Interviewer: The target is a rhodanese-like domain-containing protein: MMLKSLQERVAEAKRHCTCLSVEEAERLVRETPGVILLDVREPGEHQMDAVQGFINIPRGVLEMKLPELCPHPDHPILMHCATGGRAALSAEALKAMGYRNVHIIDATFDALKARWGQADDGQD

The starting binder is a nanobody, numbered sequentially along its chain: EVQLVESGGGLVQPGGSLRLSCAASGFTSDDPFFIGWVRRAPGKGEELVARILPVIDDTYYADSVKGRFTISADISKNTAYLQMNSLRVEDTAVYYCARQDVLGYFDYDWDIWGQGTLVTVSS

The predicted pose of the binder on its target:
């Protein structure tokens, strides 16, 4: 009769999504043209520090806004948040909507930024 | 085919302001797209200054320009703008407008570039 903990809910969500390390996520982006990169953190978090190329759609409005950007159920999507938890719950929600090609970065934002965020995509 | 034409560059003193415009023409698709400003300064590589995704009004700014520059878009005029305030000598560069379809986005490469407009910040 107790509420499920956040850790239990996140663990359940992760069992049903494709969870990538930072290195695996880099490989996915390199090998998959057109992958949509999402930051599901709150706008203030994104404004303070962000990885280039990631579009901010906060978890709380994701189901509303993502179809405006991508109404295609098989289009590859890669999501991150601060620790992986919000991204996992987001992936669960998107799968319930019918999105079939959803991945998350199961890592902290700091680990992602340290490895990936120094990509100077404006340099090309 | 899509073409991008920049305007609004020039010579300005430190602390001054400029507004760059990027007029786009020849669109044949309603797919979501990024439009952004990339600058190249002598002796330095390219820097993504700012970009906007107009369909959801998502913006990104380089740390070097946060709080000073503002990107915006007027979809009805197919034009993006970069308002540059509190300009510094280190902002001197050629500023290029660039565009990339979101659904075709790969390795952050830009599909289409303008010819560039020179901004010189000098006393």
């Amino acid at each position: 009769m107790m509420l499920k903990s956040l850790q239990e809910r996140v663990a359940e969500a992760k069992r049903h999504c494709t969870c990538l390390s930072v290195e695996e996520a880099e490989r996915l982006v390199r090998e998959t043209p057109g992958v949509i990169l999402l930051d599901v953190r709150e706008p203030g978090e994104h404004q303070m520090d962000a990885v280039q190329g990631f579009i901010n759609i906060p978890r709380g409005v994701l189901e509303m806004k993502l179809p405006e950007l991508c109404p295609h159920p098989d289009h590859p999507i890669l999501m991150h948040c601060a620790t992986g938890g919000r991204a996992a719950l987001s992936a669960e929600a998107l799968k319930a909507m019918g999105y079939r090609n959803v991945h998350i970065i199961d890592a902290t934002f700091d680990a992602l930024k340290a490895r990936w965020g120094q990509a100077d995509d404006g340099q090309d | 085919e899509v073409q991008l034409v920049e305007s609004g560059g020039g010579l300005v003193q430190p602390g001054g302001s400029l507004r760059l415009s990027c007029a786009a023409s020849g669109f044949t698709s309603d797919d979501p797209f990024f439009i952004g400003w990339v600058r190249r300064a002598p002796g330095k590589g390219e820097e993504l200054v700012a970009r906007i995704l107009p369909v959801i009004d998502d913006t990104y700014y380089a740390d070097s320009v946060k709080g000073r520059f503002t990107i915006s878009a007027d979809i009805s005029k197919n034009t993006a703008y970069l308002q540059m305030n509190s300009l510094r000598v280190e902002d001197t560069a050629v500023y290029y407008c660039a565009r990339q379809d979101v659904l075709g986005y790969f390795d952050y490469d830009w599909d289409i570039w303008g010819q560039g407009t020179l901004v010189t910040v000098s006393s």

Where does it sit?

Designer: Against a patch of target loops, a short strand and neighboring helices. All structures and binding changes here come from computed predictions of each variant's interface, not from measurements.

Interviewer: In the binder's CDR2 loop, Leu53 rests on target Ile55 and Leu69. Does L53T make a better or worse binder?

Designer: A worse one, by prediction. No reliable pose emerges, so I can only infer that this design depends on leucine's greater hydrophobic bulk.

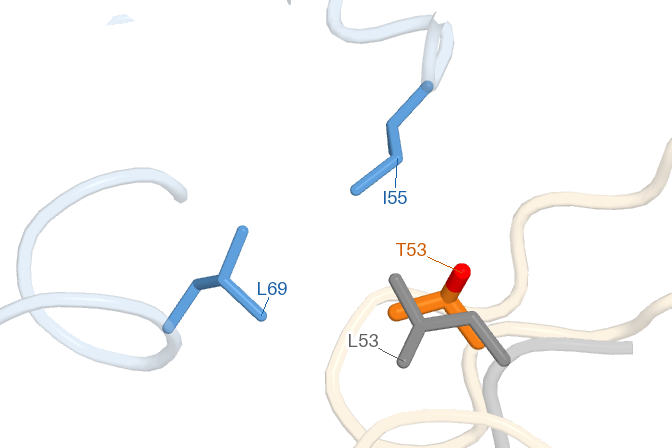
L53T beside target Ile55 and Leu69, with the old side chain gray, the new one orange and target residues blue. The close-ups each come from a single predicted structure, whose polar contacts are dashed; the discussion ignores those that don't recur across predictions.

Interviewer: CDR2's Arg51 hydrogen-bonds to the backbone of target Phe54. How would you classify binding after R51Y?

Designer: Predicted to decrease. The placement becomes uncertain; tyrosine may lack arginine's flexible reach toward the backbone.

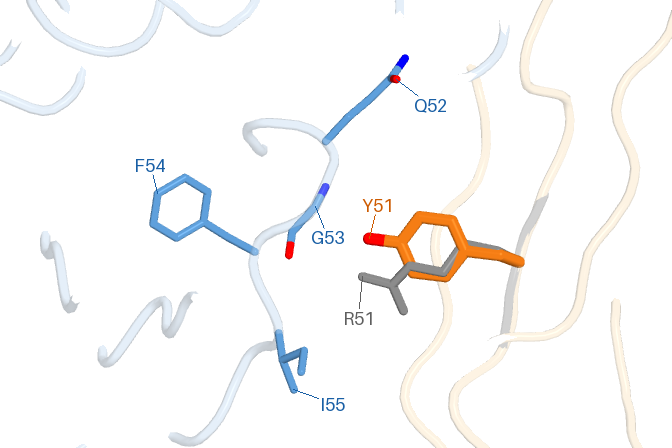
R51Y laid onto the earlier pose, near target Gln52, Gly53, Phe54 and Ile55.

Interviewer: CDR2's Asp58 touches target Ile55 and hydrogen-bonds to the backbone of target Asn56. Does D58I gain or lose affinity?

Designer: It is expected to lose affinity. There is no dependable pose, plausibly because isoleucine's side chain cannot hydrogen-bond.

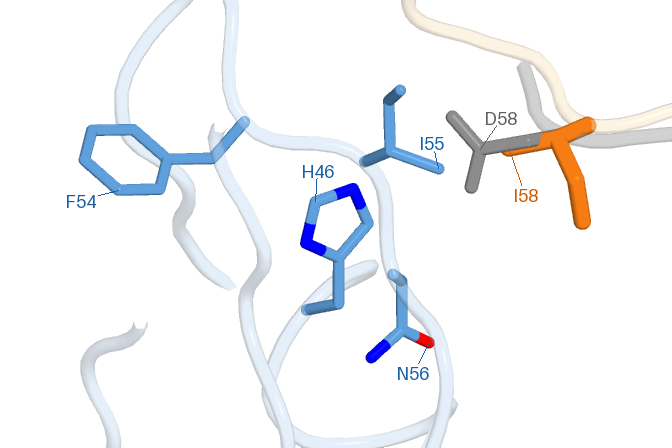
D58I laid onto the earlier pose, near target Ile55 and Asn56.

Interviewer: CDR1's Pro32 meets target Leu69, and CDR3's Leu103 meets target Ile36 and His75. Is P32M with L103H better or worse?

Designer: Worse, as modelled, with no settled pose. Losing proline's rigidity or leucine's hydrophobicity could each explain it.

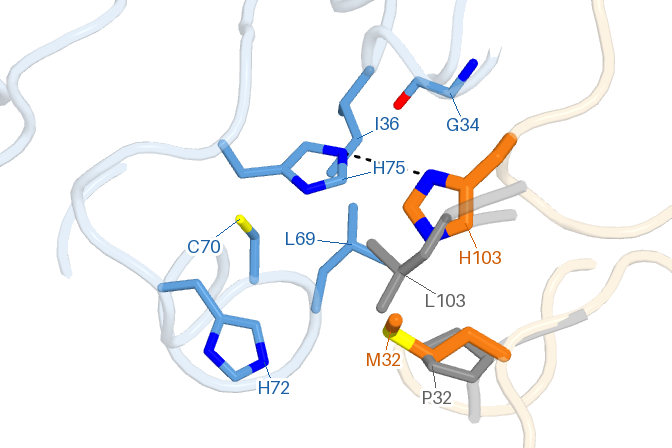
P32M and L103H near target Ile36, Leu69 and His75.

Interviewer: P32Y replaces that same proline, while Y108V removes a CDR3 ring lying against target Leu37. What happens to binding?

Designer: Predicted binding decreases. The new contacts are unresolved, and neither replacement can be blamed individually.

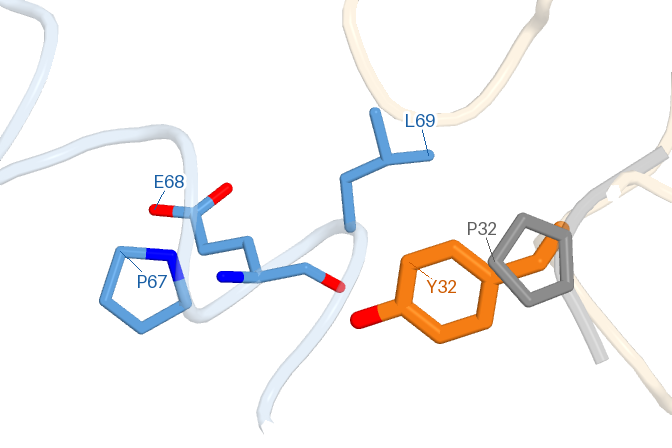
P32Y laid onto the earlier pose, near target Pro67, Glu68 and Leu69.

Interviewer: CDR2's Val55 grazes target Glu68 and Leu69. Is V55L likely to gain or lose affinity?

Designer: A gain is predicted, making this variant the incumbent, the design to beat. Leu55 settles against target Leu69, probably helped by its extra length, although binder Lys66 loses its hydrogen bond to the backbone of target Gln47.

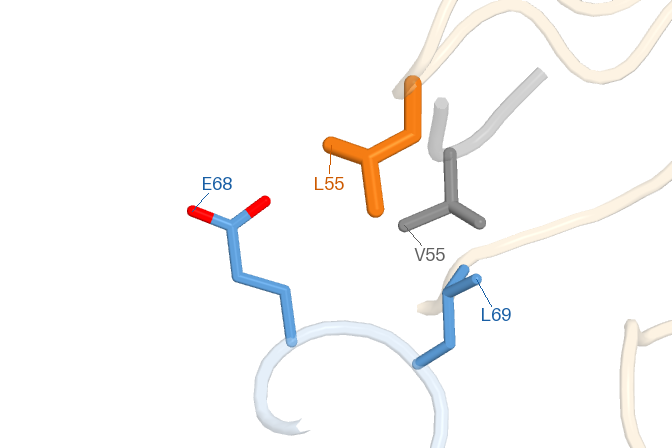
V55L beside target Glu68 and Leu69.

Interviewer: Binder Asp58 now lies against target Ile55 and Asn56, keeping its backbone bond. Better or worse with D58S?

Designer: Far worse, by prediction, and the pose is unclear. Serine can hydrogen-bond, so aspartate's length or charge may matter too.

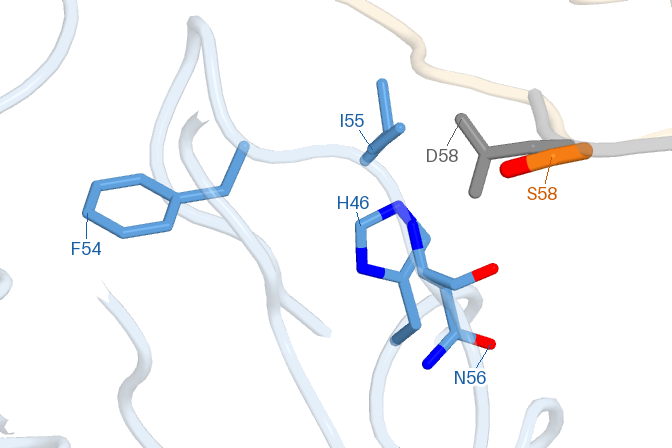
D58S laid onto the earlier pose, near target Ile55 and Asn56.

Interviewer: In the incumbent's CDR3, Phe106 contacts target Gly34 through Leu37 and Ile55, while Tyr108 contacts target Val29. Classify F106R with Y108R.

Designer: Computed binding increases, and both are carried forward. Arg106 only brushes target Val29, Arg30, Pro33 and Gly34, and Arg108 has no lasting contact. The pose shifts, bringing binder Arg51 against target Gly53 and restoring binder Lys66's bond. That repositioning may explain the gain.

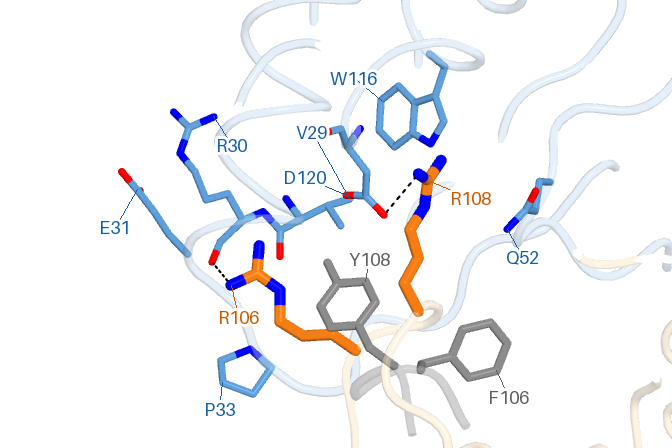
F106R and Y108R near target Val29, Arg30, Glu31 and Pro33.

Interviewer: Binder Leu103 sits against target Ile36, Cys70 and His75. Gain or loss with L103K?

Designer: A large predicted loss. Lys103 keeps target His75 and hydrogen-bonds to target His72, but leaves the other two. The pose moves, with binder Asp107 bonding to target Gln52 and binder Arg51 leaving target Gly53. A charge probably suits this partly hydrophobic patch poorly.

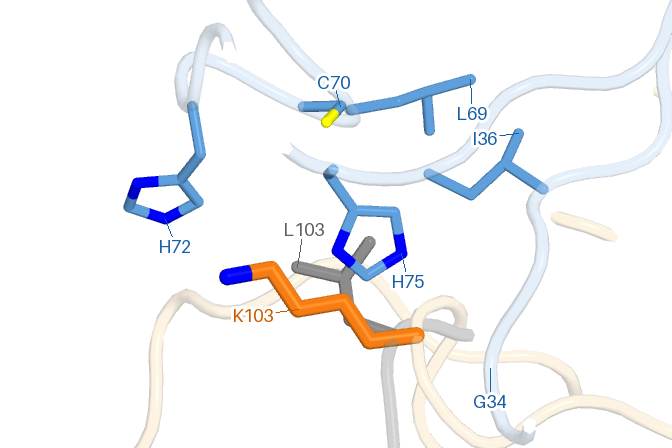
L103K near target Ile36, Cys70, His72 and His75.

Interviewer: Does L103W, replacing the same leucine, make a better binder?

Designer: A worse one, as computed. Trp103 touches target His72 and His75 and bonds backbone to backbone with target Gly34. However, it gives up target Ile36 and Cys70, and binder Arg51 again loses its contact. The ring may be too bulky for leucine's niche.

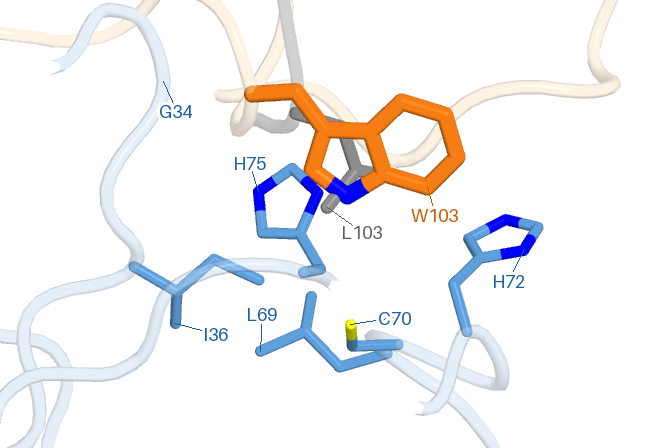
L103W near target Gly34, Ile36, Cys70, His72 and His75.

Interviewer: CDR3's Gly104 skims target Gly34. Is binding increased, decreased or unchanged by G104Q?

Designer: About unchanged in the prediction, so the incumbent stays. Gln104 finds no stable partner. Binder Tyr105 picks up target Pro33 while binder Lys66 loses its bond, perhaps an even trade.

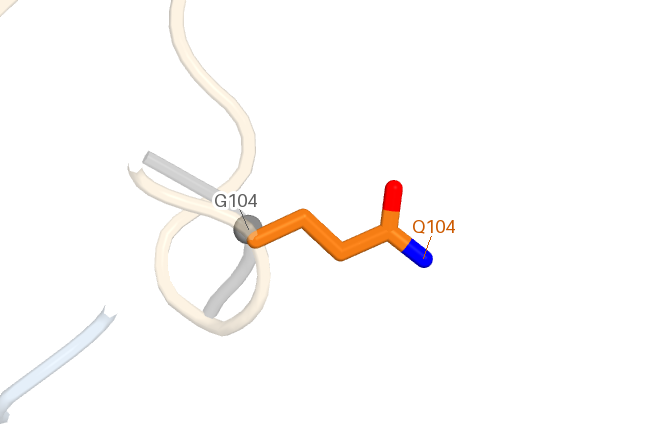
G104Q, with no target residue close enough to draw.

Interviewer: CDR2's Ile56 leans on target Ile57, and its neighbor Asp58 holds target Ile55 and Asn56. Does I56K with D58S gain or lose affinity?

Designer: It is expected to lose heavily, and no trustworthy pose remains. D58S alone is already very costly in an earlier background, so lysine's share is unknown.

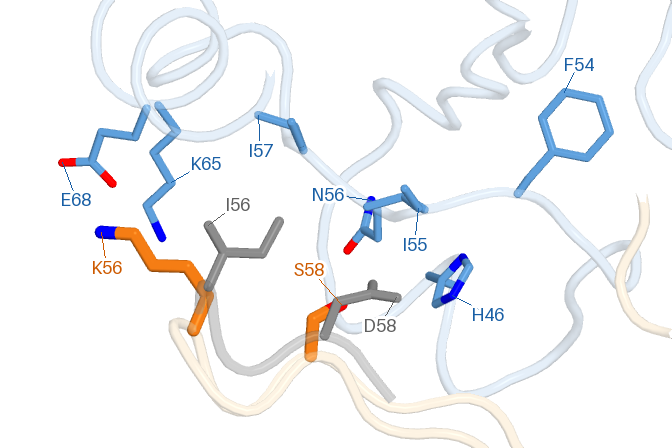
I56K and D58S laid onto the earlier pose, near target Ile55, Asn56 and Ile57.

Interviewer: D58Y with L103D replaces the aspartate bonded to target Asn56 and the leucine against target Ile36, Cys70 and His75. Better or worse?

Designer: Far worse, as modelled, with the placement uncertain. Tyrosine may crowd the target backbone, and aspartate may be costly to bury in leucine's place.

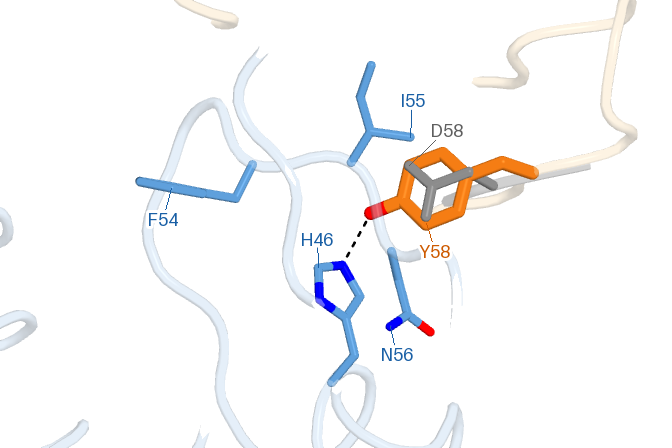
D58Y near target His46, Phe54, Ile55 and Asn56.

Interviewer: Binder Arg51 rests on target Gly53. What does R51Q do to binding?

Designer: A decrease is predicted. Gln51 makes no persistent contact; like tyrosine, it may miss arginine's reach or charge.

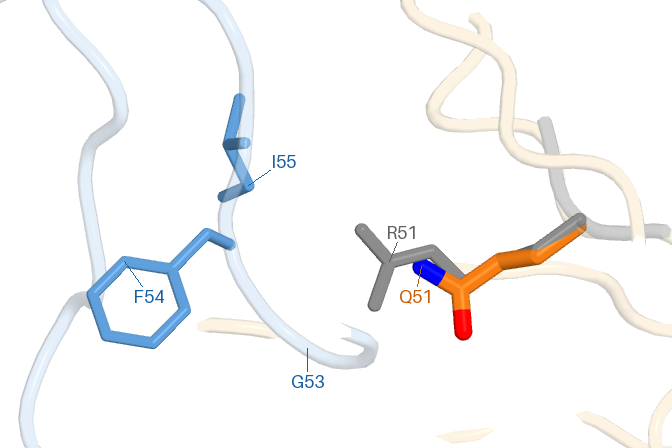
R51Q near target Gly53, Phe54 and Ile55.

Interviewer: Binder Leu53 still contacts target Ile55 and Leu69. On this incumbent, does L53T gain or lose affinity?

Designer: A large gain is predicted, and it becomes the incumbent. Thr53 only grazes those residues, but binder Arg51 bonds to target Gly53's backbone, binder Ile56 reaches target Leu69, and binder Val102 meets target Ile36. The smaller side chain may let its neighbors settle closer. Since the same replacement hurts the starting design, its benefit apparently depends on one or more of V55L, F106R and Y108R.

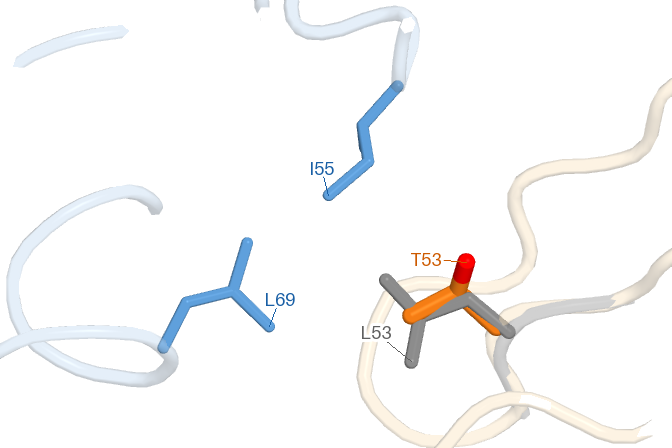
L53T beside target Ile55 and Leu69.

Interviewer: Binder Asp58 still holds target Ile55 and Asn56, and binder Leu103 target Ile36, Cys70 and His75. Is D58E with L103F better or worse?

Designer: Far worse, by prediction. Glu58 keeps aspartate's contacts, while Phe103 drops target Cys70 and adds a backbone bond with target Gly34. Elsewhere, binder Arg51 lets go of target Gly53, and binder Leu55 of target Glu68. Added bulk at either position may wedge the surfaces apart.

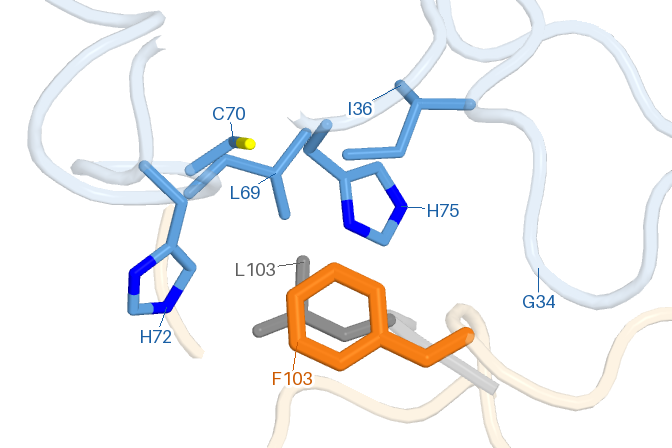
L103F near target Gly34, Ile36, Cys70 and His75.

Interviewer: Which variant ranks highest overall?

Designer: The one carrying L53T, V55L, F106R and Y108R, which has a confidently modelled interface and far better predicted binding than the start: EVQLVESGGGLVQPGGSLRLSCAASGFTSDDPFFIGWVRRAPGKGEELVARITPLIDDTYYADSVKGRFTISADISKNTAYLQMNSLRVEDTAVYYCARQDVLGYRDRDWDIWGQGTLVTVSS

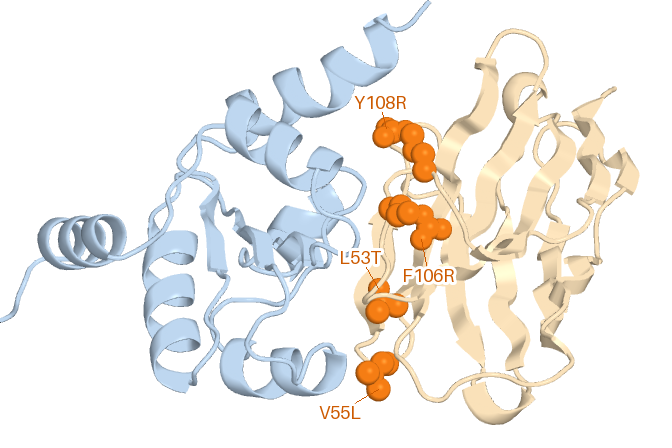
The final complex, with the target pale blue, the binder pale orange and side chains differing from the start as orange spheres.

Interviewer: What does this target want from a binder?

Designer: The predictions favor hydrophobic contact combined with hydrogen bonds to the target backbone. Binder Pro32, Ile56 and Val102 gather around target Leu69, binder Phe34 covers target Ile55, and binder Leu103 fits against target Ile36, Cys70 and His75. Binder Arg51, Asp58, Lys66 and Tyr105 supply backbone bonds.

On the binder, they favor long, charged arginine at 51, aspartate at 58, and leucines at 55 and 103. Arginines at 106 and 108 help as a pair, and small threonine at 53 helps with the other retained replacements in place. They argue against tyrosine or glutamine at 51, isoleucine or serine at 58, and lysine or tryptophan at 103, even when a new hydrogen bond appears.